# An antibody Fv against an Ada metal-binding domain

The binder covers a mixed surface of helices, short strands and connecting loops, where basic side chains and histidines lie among hydrophobic ones. This surface belongs to a bacterial Ada DNA repair metal-binding domain-containing protein, and the sequence shown may be just one domain of it. All structures here are computer models, and every effect on binding is predicted from them rather than measured.

Target: MWQHIDIEQSDLRQKLKRGEIRFAGNRQLKIYGTLTCHSGKRMMKTNRVFFTDESEALMQGYRPCGHCMKTAYKKWKNAII

Starting Fv: VH: EVQLVQSGAEVKKPGASVKVSCKASGYTDDFDDTHWVRQAPGQGLEWMGRIFTILGYINYAQKFQGRVTMTRDTSISTAYMELSRLRSDDTAVYYCAREDFEYWGQGTLVTVSS VL: QSVLTQPPSVSEAPRQRVTISCSGSSSSFGNSYIHWYQQLPGKAPKLLIYYNKKRHAGVSDRFSGSKSGTSASLAISGLQSEDEADYYCAAADDDNDEEVFGGGTKLTVL

Structure prediction before any mutation:
């Protein structure tokens, strides 16, 4: 998990290109979503974190975004994940 | 304070191309889409497409597919929109927008006349 | 083809209240957020309301938004001559990966 404020733009770009970061999240709300999520792009940089995969996000206590990850959110809400 | 400053007005002939620039200042977070929207005289807002600034991922509106090219140079915080095969009905003010349309450029008038 | 429909114009007297409607052509807009923009003559659009009802910083509380199903409304109370502008609703069209603006509504304060 990386905080957006702690990562340099060039390093972030390389990690994104290499697939080392595939999800983003809001550390205040404990919500994660896809990198292209509307809500994820709109949040303040100080709240944004990055994950390698969904397993990491879930292990860190984040839930799927109800907007960009509707199927995963429904499973999580029903106490499946 | 985020400001988006666009290139100046242009006059083009039919069949030419135009490239409009949009420079962001006071804010350089490229984890954001740069959108392009146009407005013909007396008409409404028409979304043309977006580029995800940090990665360069593109979504063009279906209407402009094949005629529009969106690019960016993150080293100078500048996005570009190029429209080719211009016609008179491409006469419009062209806007860039960032932060999910929270910040807009001042607009660039492109006039296409014979 | 997804469309957001607005009345072409509305008018109302000073100090009164007006509403501007925005109706989505697709049931998929029921799950979309609606945003509202004001465009003064000769100016770029300005964000007023985002996520259906949240006012942008510096926007007067005379402006409010609401949404029910595929329909949304912008309400402006205490009308002033400075409110004369074009107003646009907007939403994402997730089915086509596009952004959609309504046709716009011209507000006249009589």
């Amino acid at each position: 998990m990386w905080q957006h404020i702690d990562i340099e733009q060039s390093d972030l770009r390389q990690k994104l290109k290499r697939g080392e970061i595939r999800f983003a999240g809001n550390r205040q709300l404990k919500i994660y979503g896809t990198l292209t999520c509307h809500s994820g792009k709109r949040m303040m940089k100080t709240n944004r974190v990055f994950f390698t995969d969904e397993s990491e996000a879930l292990m860190q206590g984040y839930r799927p975004c109800g907007h960009c990850m509707k199927t995963a959110y429904k499973k999580w809400k029903n106490a499946i994940i | 304070e985020v400001q988006l400053v666009q290139s100046g007005a242009e006059v083009k002939k039919p069949g030419a191309s135009v490239k409009v620039s949009c420079k962001a200042s006071g804010y350089t977070d490229d984890f954001d889409d740069t959108h392009w929207v146009r407005q013909a005289p007396g008409q409404g807002l028409e979304w043309m497409g977006r580029i995800f600034t940090i990665l360069g991922y593109i979504n063009y509106a279906q209407k402009f597919q094949g005629r529009v090219t969106m690019t960016r140079d993150t080293s100078i915080s500048t996005a570009y929109m190029e429209l080719s095969r211009l016609r008179s009905d491409d006469t419009a003010v062209y806007y860039c927008a960032r932060e999910d349309f929270e910040y807009w450029g001042q607009g660039t008038l492109v006039t296409v006349s014979s | 083809q997804s469309v957001l429909t607005q009345p072409p114009s509305v008018s109302e007297a000073p100090r009164q209240r007006v509403t501007i409607s925005c109706s989505g052509s697709s049931s998929s807009f029921g799950n979309s957020y609606i945003h509202w923009y004001q465009q003064l003559p000769g100016k770029a659009p300005k964000l007023l309301i985002y996520y259906n009802k949240k006012r942008h910083a510096g926007v007067s509380d005379r402006f409010s938004g609401s949404k029910s199903g595929t329909s949304a409304s912008l309400a402006i109370s205490g009308l002033q001559s400075e409110d004369e502008a074009d107003y646009y609703c907007a939403a994402a069209d997730d089915d086509n990966d596009e952004e959609v603006f309504g046709g716009g509504t011209k507000l006249t304060v009589l």

Binder residues carry HC (heavy chain) or LC (light chain), and residues without a prefix belong to the target. Numbering is sequential along each chain. Each design is made from, and compared with, the current lead, initially the starting Fv.

## The CDR loops and nearby framework

The first design, HC F31R in CDR-H1, is predicted to impair binding. It trades an aromatic ring for a flexible cation. Neither it nor the starting Fv docks reliably, so no contact can explain the difference.

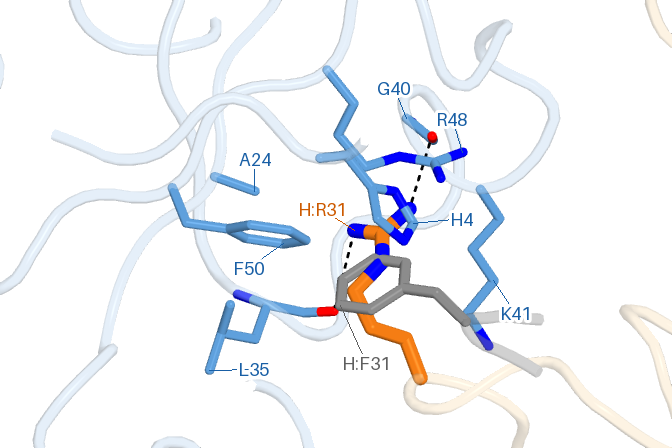
HC F31R near target L35, R48 and F50, with old side chains gray, new ones orange and target residues blue in the close-ups. In every panel, a dashed line is a polar contact in that particular model; the text goes by what most predictions agree on, which may be fewer bonds.

Combining LC Y50Q in the framework with LC E99V in CDR-L3 is predicted to be deleterious. An aromatic ring and a negative charge are removed together, and with the pose still uncertain, their effects cannot be separated.

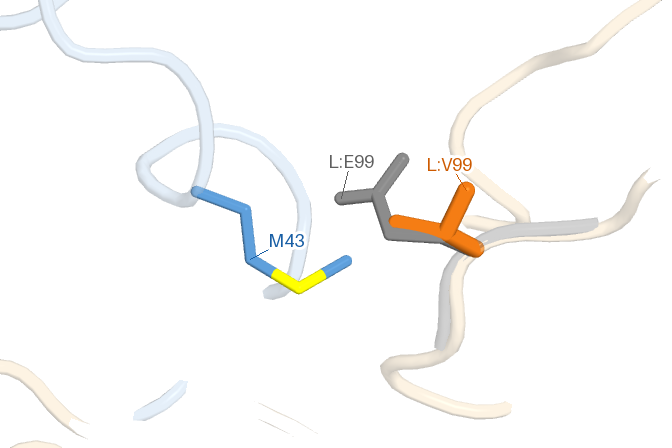
LC E99V near target M43, with the old binder laid onto the new pose.

HC I54Y in CDR-H2, paired with LC Y33S in CDR-L1, is also predicted to impair binding. One loop gains a bulky phenol while the other loses one, and the models offer no dependable interface to interpret.

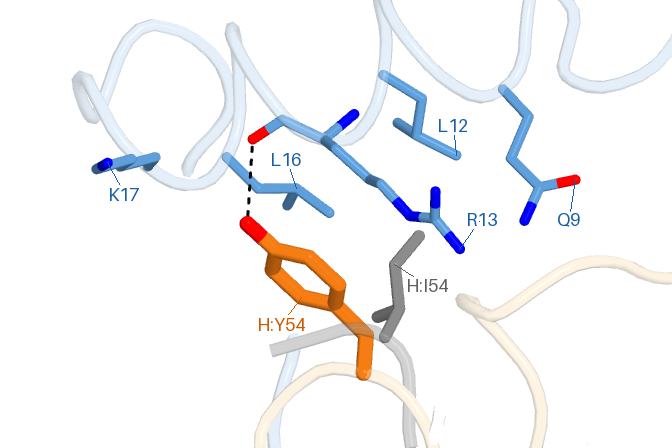
HC I54Y beside target L12, R13 and L16.

A broader design, HC F31I, I54Y and L55D with LC Y51R in CDR-L2, is predicted to be deleterious. It replaces aromatic rings at HC 31 and LC 51 and puts an acid in place of a leucine. Docking remains unresolved, so no single substitution can be blamed.

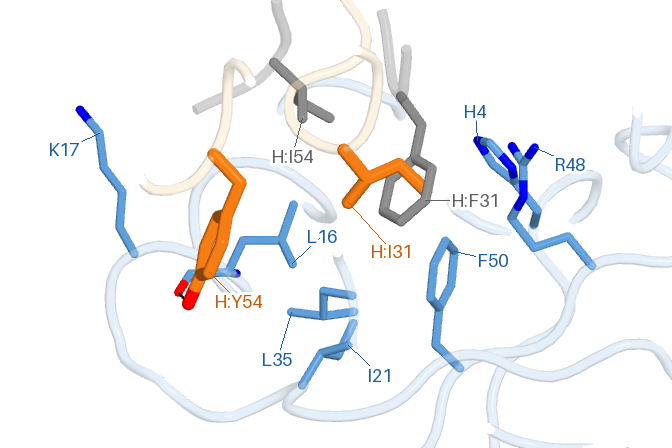
HC F31I and I54Y with target L16, L35, R48 and F50.

On its own, HC F52L in CDR-H2 is predicted to impair binding. The side chain stays hydrophobic but becomes smaller and aliphatic, and the Fv still finds no convincing placement.

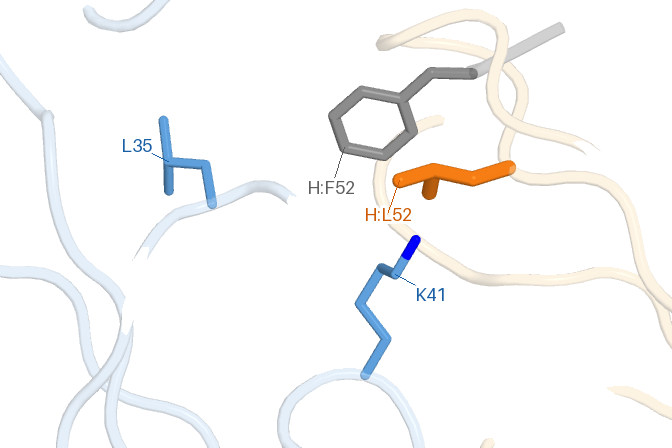
HC F52L near target L35 and K41.

The conservative CDR-H1 pair HC D30N and D33E is predicted to be deleterious. One acid becomes an amide and the other grows longer, with no trustworthy contacts to show which matters.

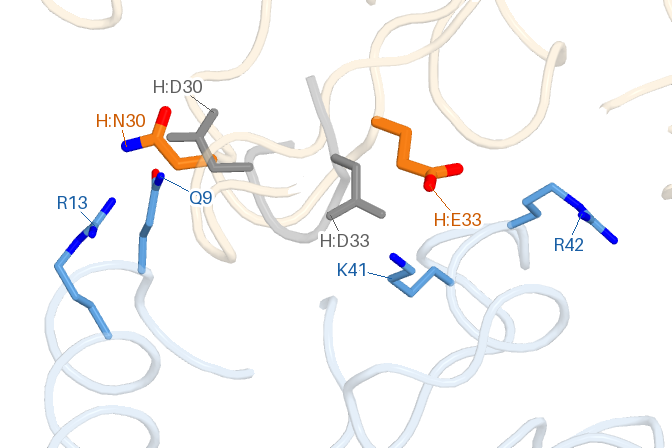
HC D30N and D33E with target Q9, R13, K41 and R42.

Introducing HC D33N, L55W and E99I (CDR-H3) together with LC Y50R is predicted to impair binding. The Fv becomes more positive, which could suit a basic surface poorly, but the unsettled pose leaves that a guess. The starting Fv remains the current lead.

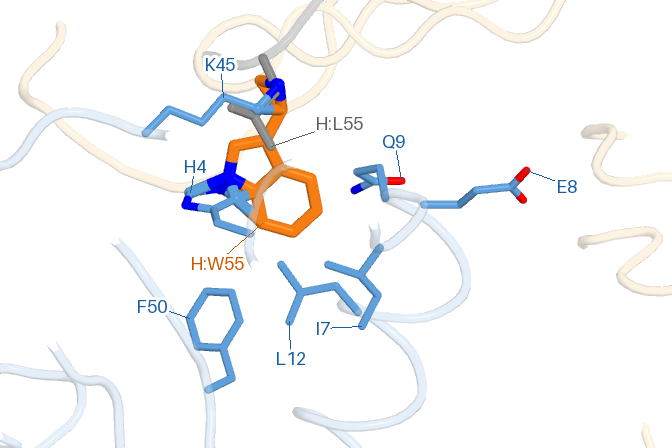
HC L55W near target Q9, L12 and F50, with the old binder laid onto the new pose.

## CDR-H1 and CDR-H2

HC D30E with HC F52I is predicted to improve binding, and this design becomes the current lead. A defined pose now appears. HC E30 lies against Q9 and forms a salt bridge with R13, both on a target helix, while HC I52 rests on the loop residues T36 and K41. Glutamate's extra methylene plausibly helps it reach the arginine, and the compact isoleucine may fit the loop better than a ring does. The substitutions arrive together, so they share the credit.

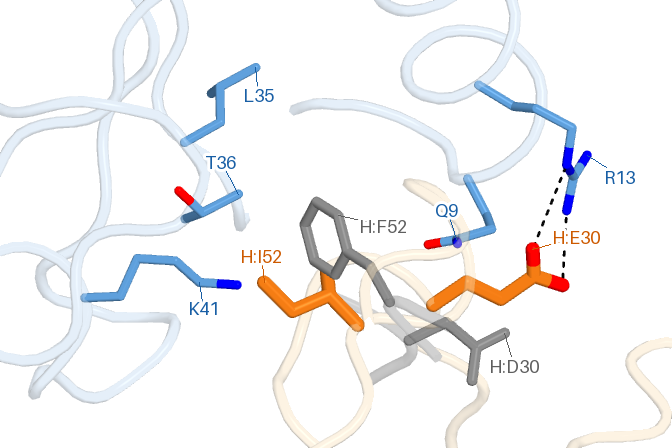
HC D30E and F52I with target Q9, R13, T36 and K41.

HC I58T, further along CDR-H2, is predicted to be deleterious. Neither residue makes a persistent contact with the target. Elsewhere, however, HC Y27 loses its hydrogen bond and packing with K45, and LC H35 separates from R42. An indirect effect on the loop or the pose is possible, but the local contacts do not explain it.

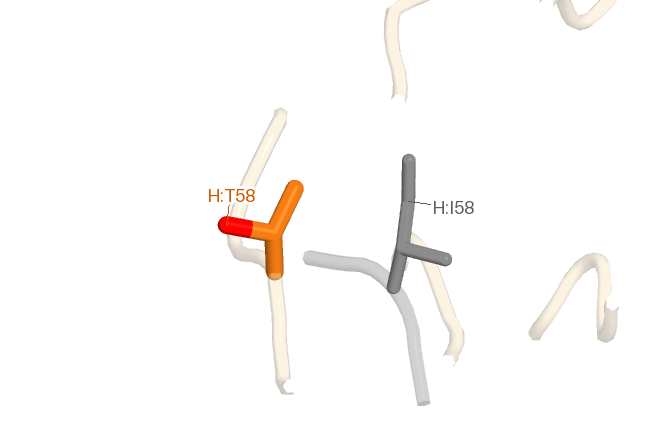
HC I58T, with no target residue close enough to be drawn.

Together, HC I52Q and I54W are predicted to impair binding severely. In the current lead, HC I52 contacts T36 and K41, and HC I54 nestles against L12, R13 and L16 on the helix. With a polar amide at one site and a large indole at the other, the defined pose is lost. Either could disrupt a close hydrophobic fit.

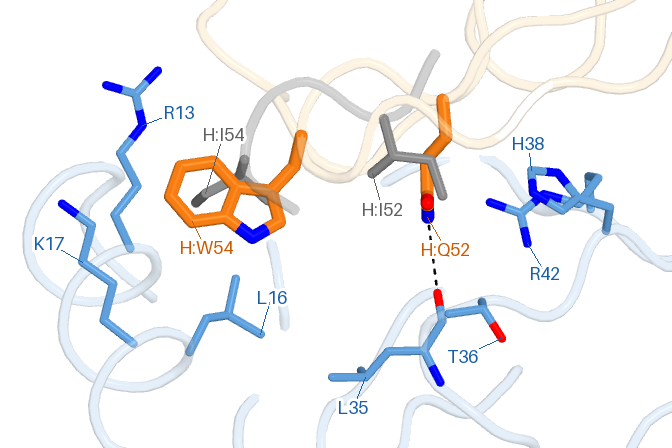
HC I52Q and I54W with target R13, L16, L35 and T36.

The single substitution HC I52L is predicted to be strongly deleterious. The packing against T36 and K41 gives way to uncertain docking, although leucine has the same size as isoleucine and similar hydrophobicity. This suggests that the site selects for shape, specifically branching next to the backbone, which phenylalanine and glutamine also lack.

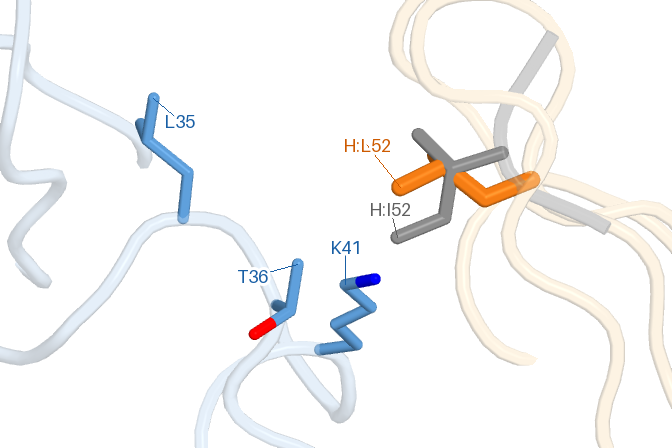
HC I52L beside target L35, T36 and K41.

## CDR-H3 and the light-chain face

HC E102Q in CDR-H3 is predicted to be beneficial and is carried into the current lead. Both side chains lie against M44, and a neutral amide is probably easier than a carboxylate to place beside a nonpolar methionine. The surrounding contacts also shift. HC D100 moves its salt bridge from R42 to R48, HC D29 gives up its own with R48, and HC E30 leaves Q9. LC Y51 gains a hydrogen bond to the S39 backbone.

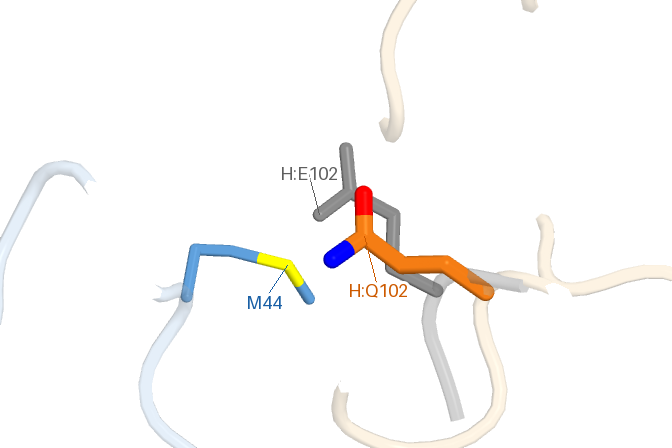
HC E102Q beside target M44.

The pair LC Y33R and Y51W is predicted to impair binding. LC Y33 only grazes L29 and I31, and its replacement brings a positive charge close to R63. LC Y51 contacts L29, R42 and M43 and hydrogen-bonds to the S39 backbone, whereas tryptophan keeps only the L29 contact. HC F101 and LC Y37 also lose R42, and HC Q102 loses M44. Charge repulsion and a poorly fitting indole are both plausible causes.

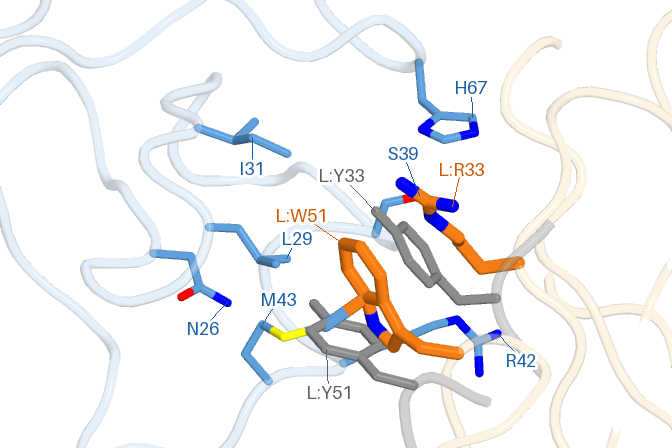
LC Y33R and Y51W with target L29, I31, S39, R42 and M43.

A design combining HC T28N and E99G with LC N31E and D94A is predicted to improve binding and takes over as the current lead. HC T28 makes only glancing contact with Q9, but asparagine hydrogen-bonds to it through both side chain and backbone. LC N31 merely brushes H67, while glutamate packs and hydrogen-bonds with Y73. HC 99 stays marginal, close to K45 before and M43 after.

In CDR-L3, LC A94 keeps the packing on H67 but gives up the aspartate's hydrogen bonds to S39 and H67. Elsewhere, HC D29 drops its hydrogen bond to H4 and takes R48 back from HC D100, HC E30 returns to Q9, and HC F31 shifts from H4 to A24. The new polar contacts may outweigh those lost, though no substitution is tested alone.

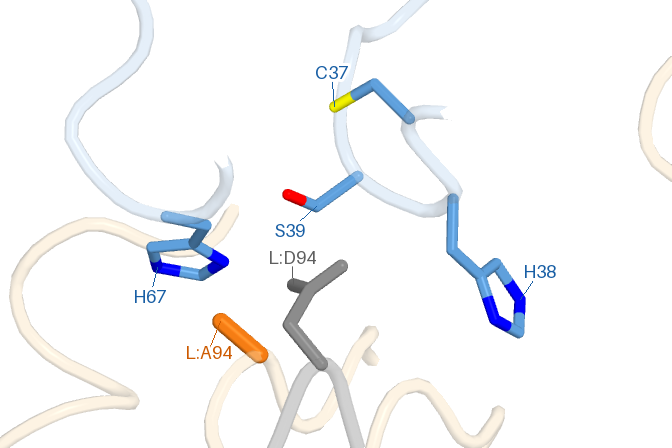
LC D94A among target C37, H38, S39 and H67.

## Contacts along the target's loops

HC Y57V in CDR-H2 is predicted to be deleterious. Valine still touches T36, as tyrosine does, but more distant contacts disappear: the HC N28 hydrogen bond to Q9, LC Y51 against Q28 and LC A92 against H38. The broad ring may help hold the whole Fv at its docking angle.

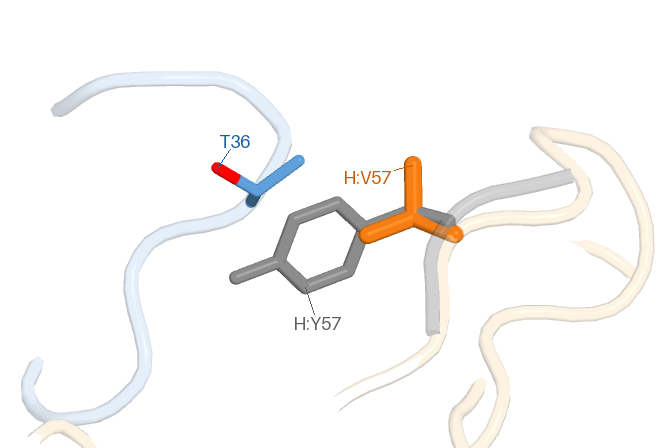
HC Y57V beside target T36.

LC Y33F with LC K54Y in CDR-L2 is predicted to impair binding greatly. Local packing actually broadens, as LC F33 adds I31 to the existing L29 contact and LC Y54 adds L29 to Q28. The heavy chain rearranges, however. HC N28 loses a hydrogen bond to Q9, HC I52 leaves T36 and HC F31 leaves A24, while HC D29 and F31 engage H4 and HC F101 meets R42. Extra packing on one side may displace the other, although these contacts do not clearly account for so large an effect.

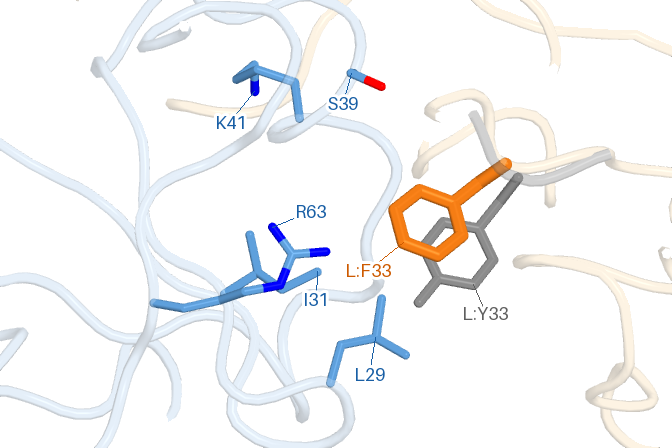
LC Y33F near target L29, I31 and R63.

In CDR-L3, LC E98D with E99Q is predicted to be highly deleterious. LC E98 scarcely reaches H38, whereas LC E99 hydrogen-bonds to it, and the new design has no reliable pose. Neutralizing the histidine's partner is the more obvious suspect, but shortening the neighboring acid could also disturb the loop.

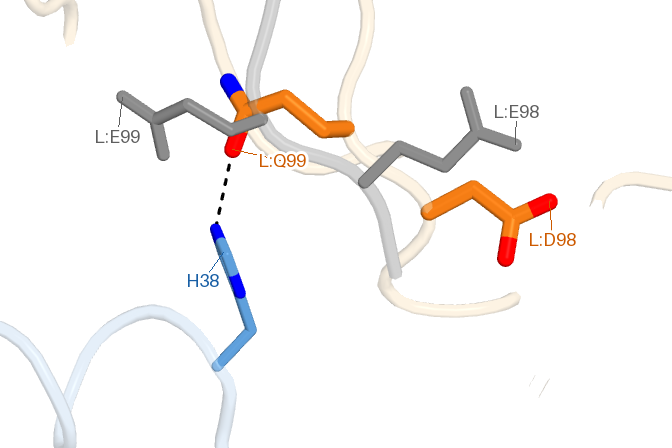
LC E98D and E99Q near target H38.

HC E30Q and D100K, combined with LC K54L and A94T, are predicted to impair binding substantially. In the current lead, HC E30 engages Q9 and R13, HC D100 lies on M43, LC K54 on Q28 and LC A94 on H67. After the substitutions, docking is no longer well defined. Removing a salt-bridging acid and reversing a charge near a basic loop are likely liabilities, though their separate effects are unknown.

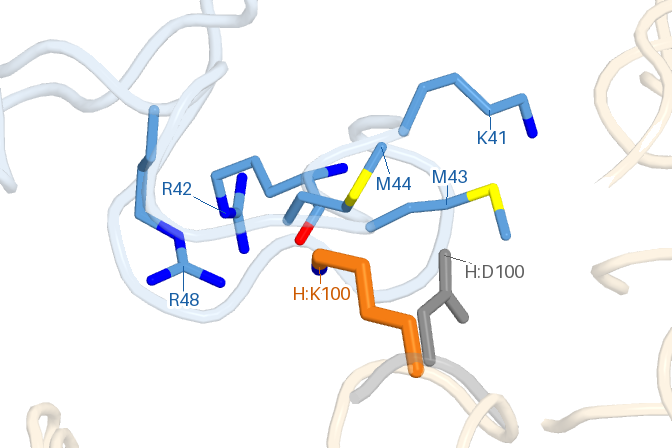
HC D100K near target K41, R42, M43 and R48, with the variant laid onto the earlier design's pose.

## The resulting interface

The best design overall carries HC T28N, D30E, F52I, E99G and E102Q with LC N31E and D94A. It is predicted to bind far better than the starting Fv, with moderate confidence in the modelled interface.

Final Fv: VH: EVQLVQSGAEVKKPGASVKVSCKASGYNDEFDDTHWVRQAPGQGLEWMGRIITILGYINYAQKFQGRVTMTRDTSISTAYMELSRLRSDDTAVYYCARGDFQYWGQGTLVTVSS VL: QSVLTQPPSVSEAPRQRVTISCSGSSSSFGESYIHWYQQLPGKAPKLLIYYNKKRHAGVSDRFSGSKSGTSASLAISGLQSEDEADYYCAAADADNDEEVFGGGTKLTVL

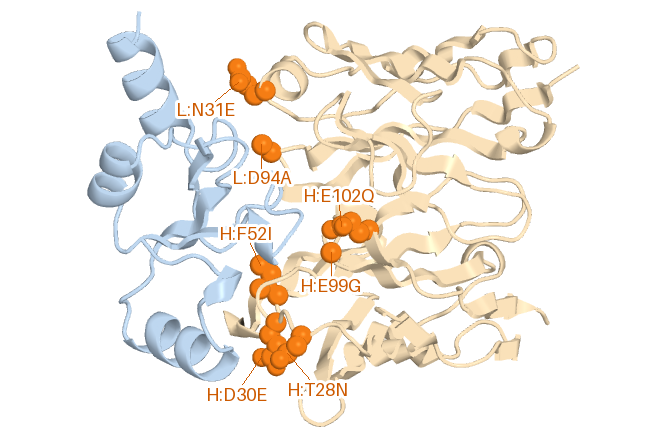
The final complex, with the target pale blue, the binder pale orange and side chains that differ from the start as orange spheres.

## What this target wants from a binder

The predictions favor acidic and hydrogen-bonding side chains facing the target's polar residues. HC D29 pairs with R48, HC E30 with R13 and LC D95 with K70. HC N28 hydrogen-bonds to Q9, LC E31 to Y73 and LC E99 to H38. Beside M44, neutral HC Q102 is preferred to an acid, and it also bonds to the M43 backbone.

They also favor closely fitted hydrophobic residues. HC F31 sits among A24, L35, R48 and F50, and the aliphatic HC I54 and L55 together cover L12, L16 and L35. Against T36, single substitutions support isoleucine at HC 52 and tyrosine at HC 57. LC Y51 spans Q28, L29 and M43 while hydrogen-bonding to N26.

The models argue against leucine at HC 52, valine at HC 57 and threonine at HC 58, even though HC 58 makes no lasting contact. More tentatively, since the evidence comes from combined substitutions, they disfavor aromatic residues at HC 54, new positive charges near basic target residues, loss of the acids at HC 30 and LC 99, and added light-chain packing that comes at the expense of heavy-chain contacts.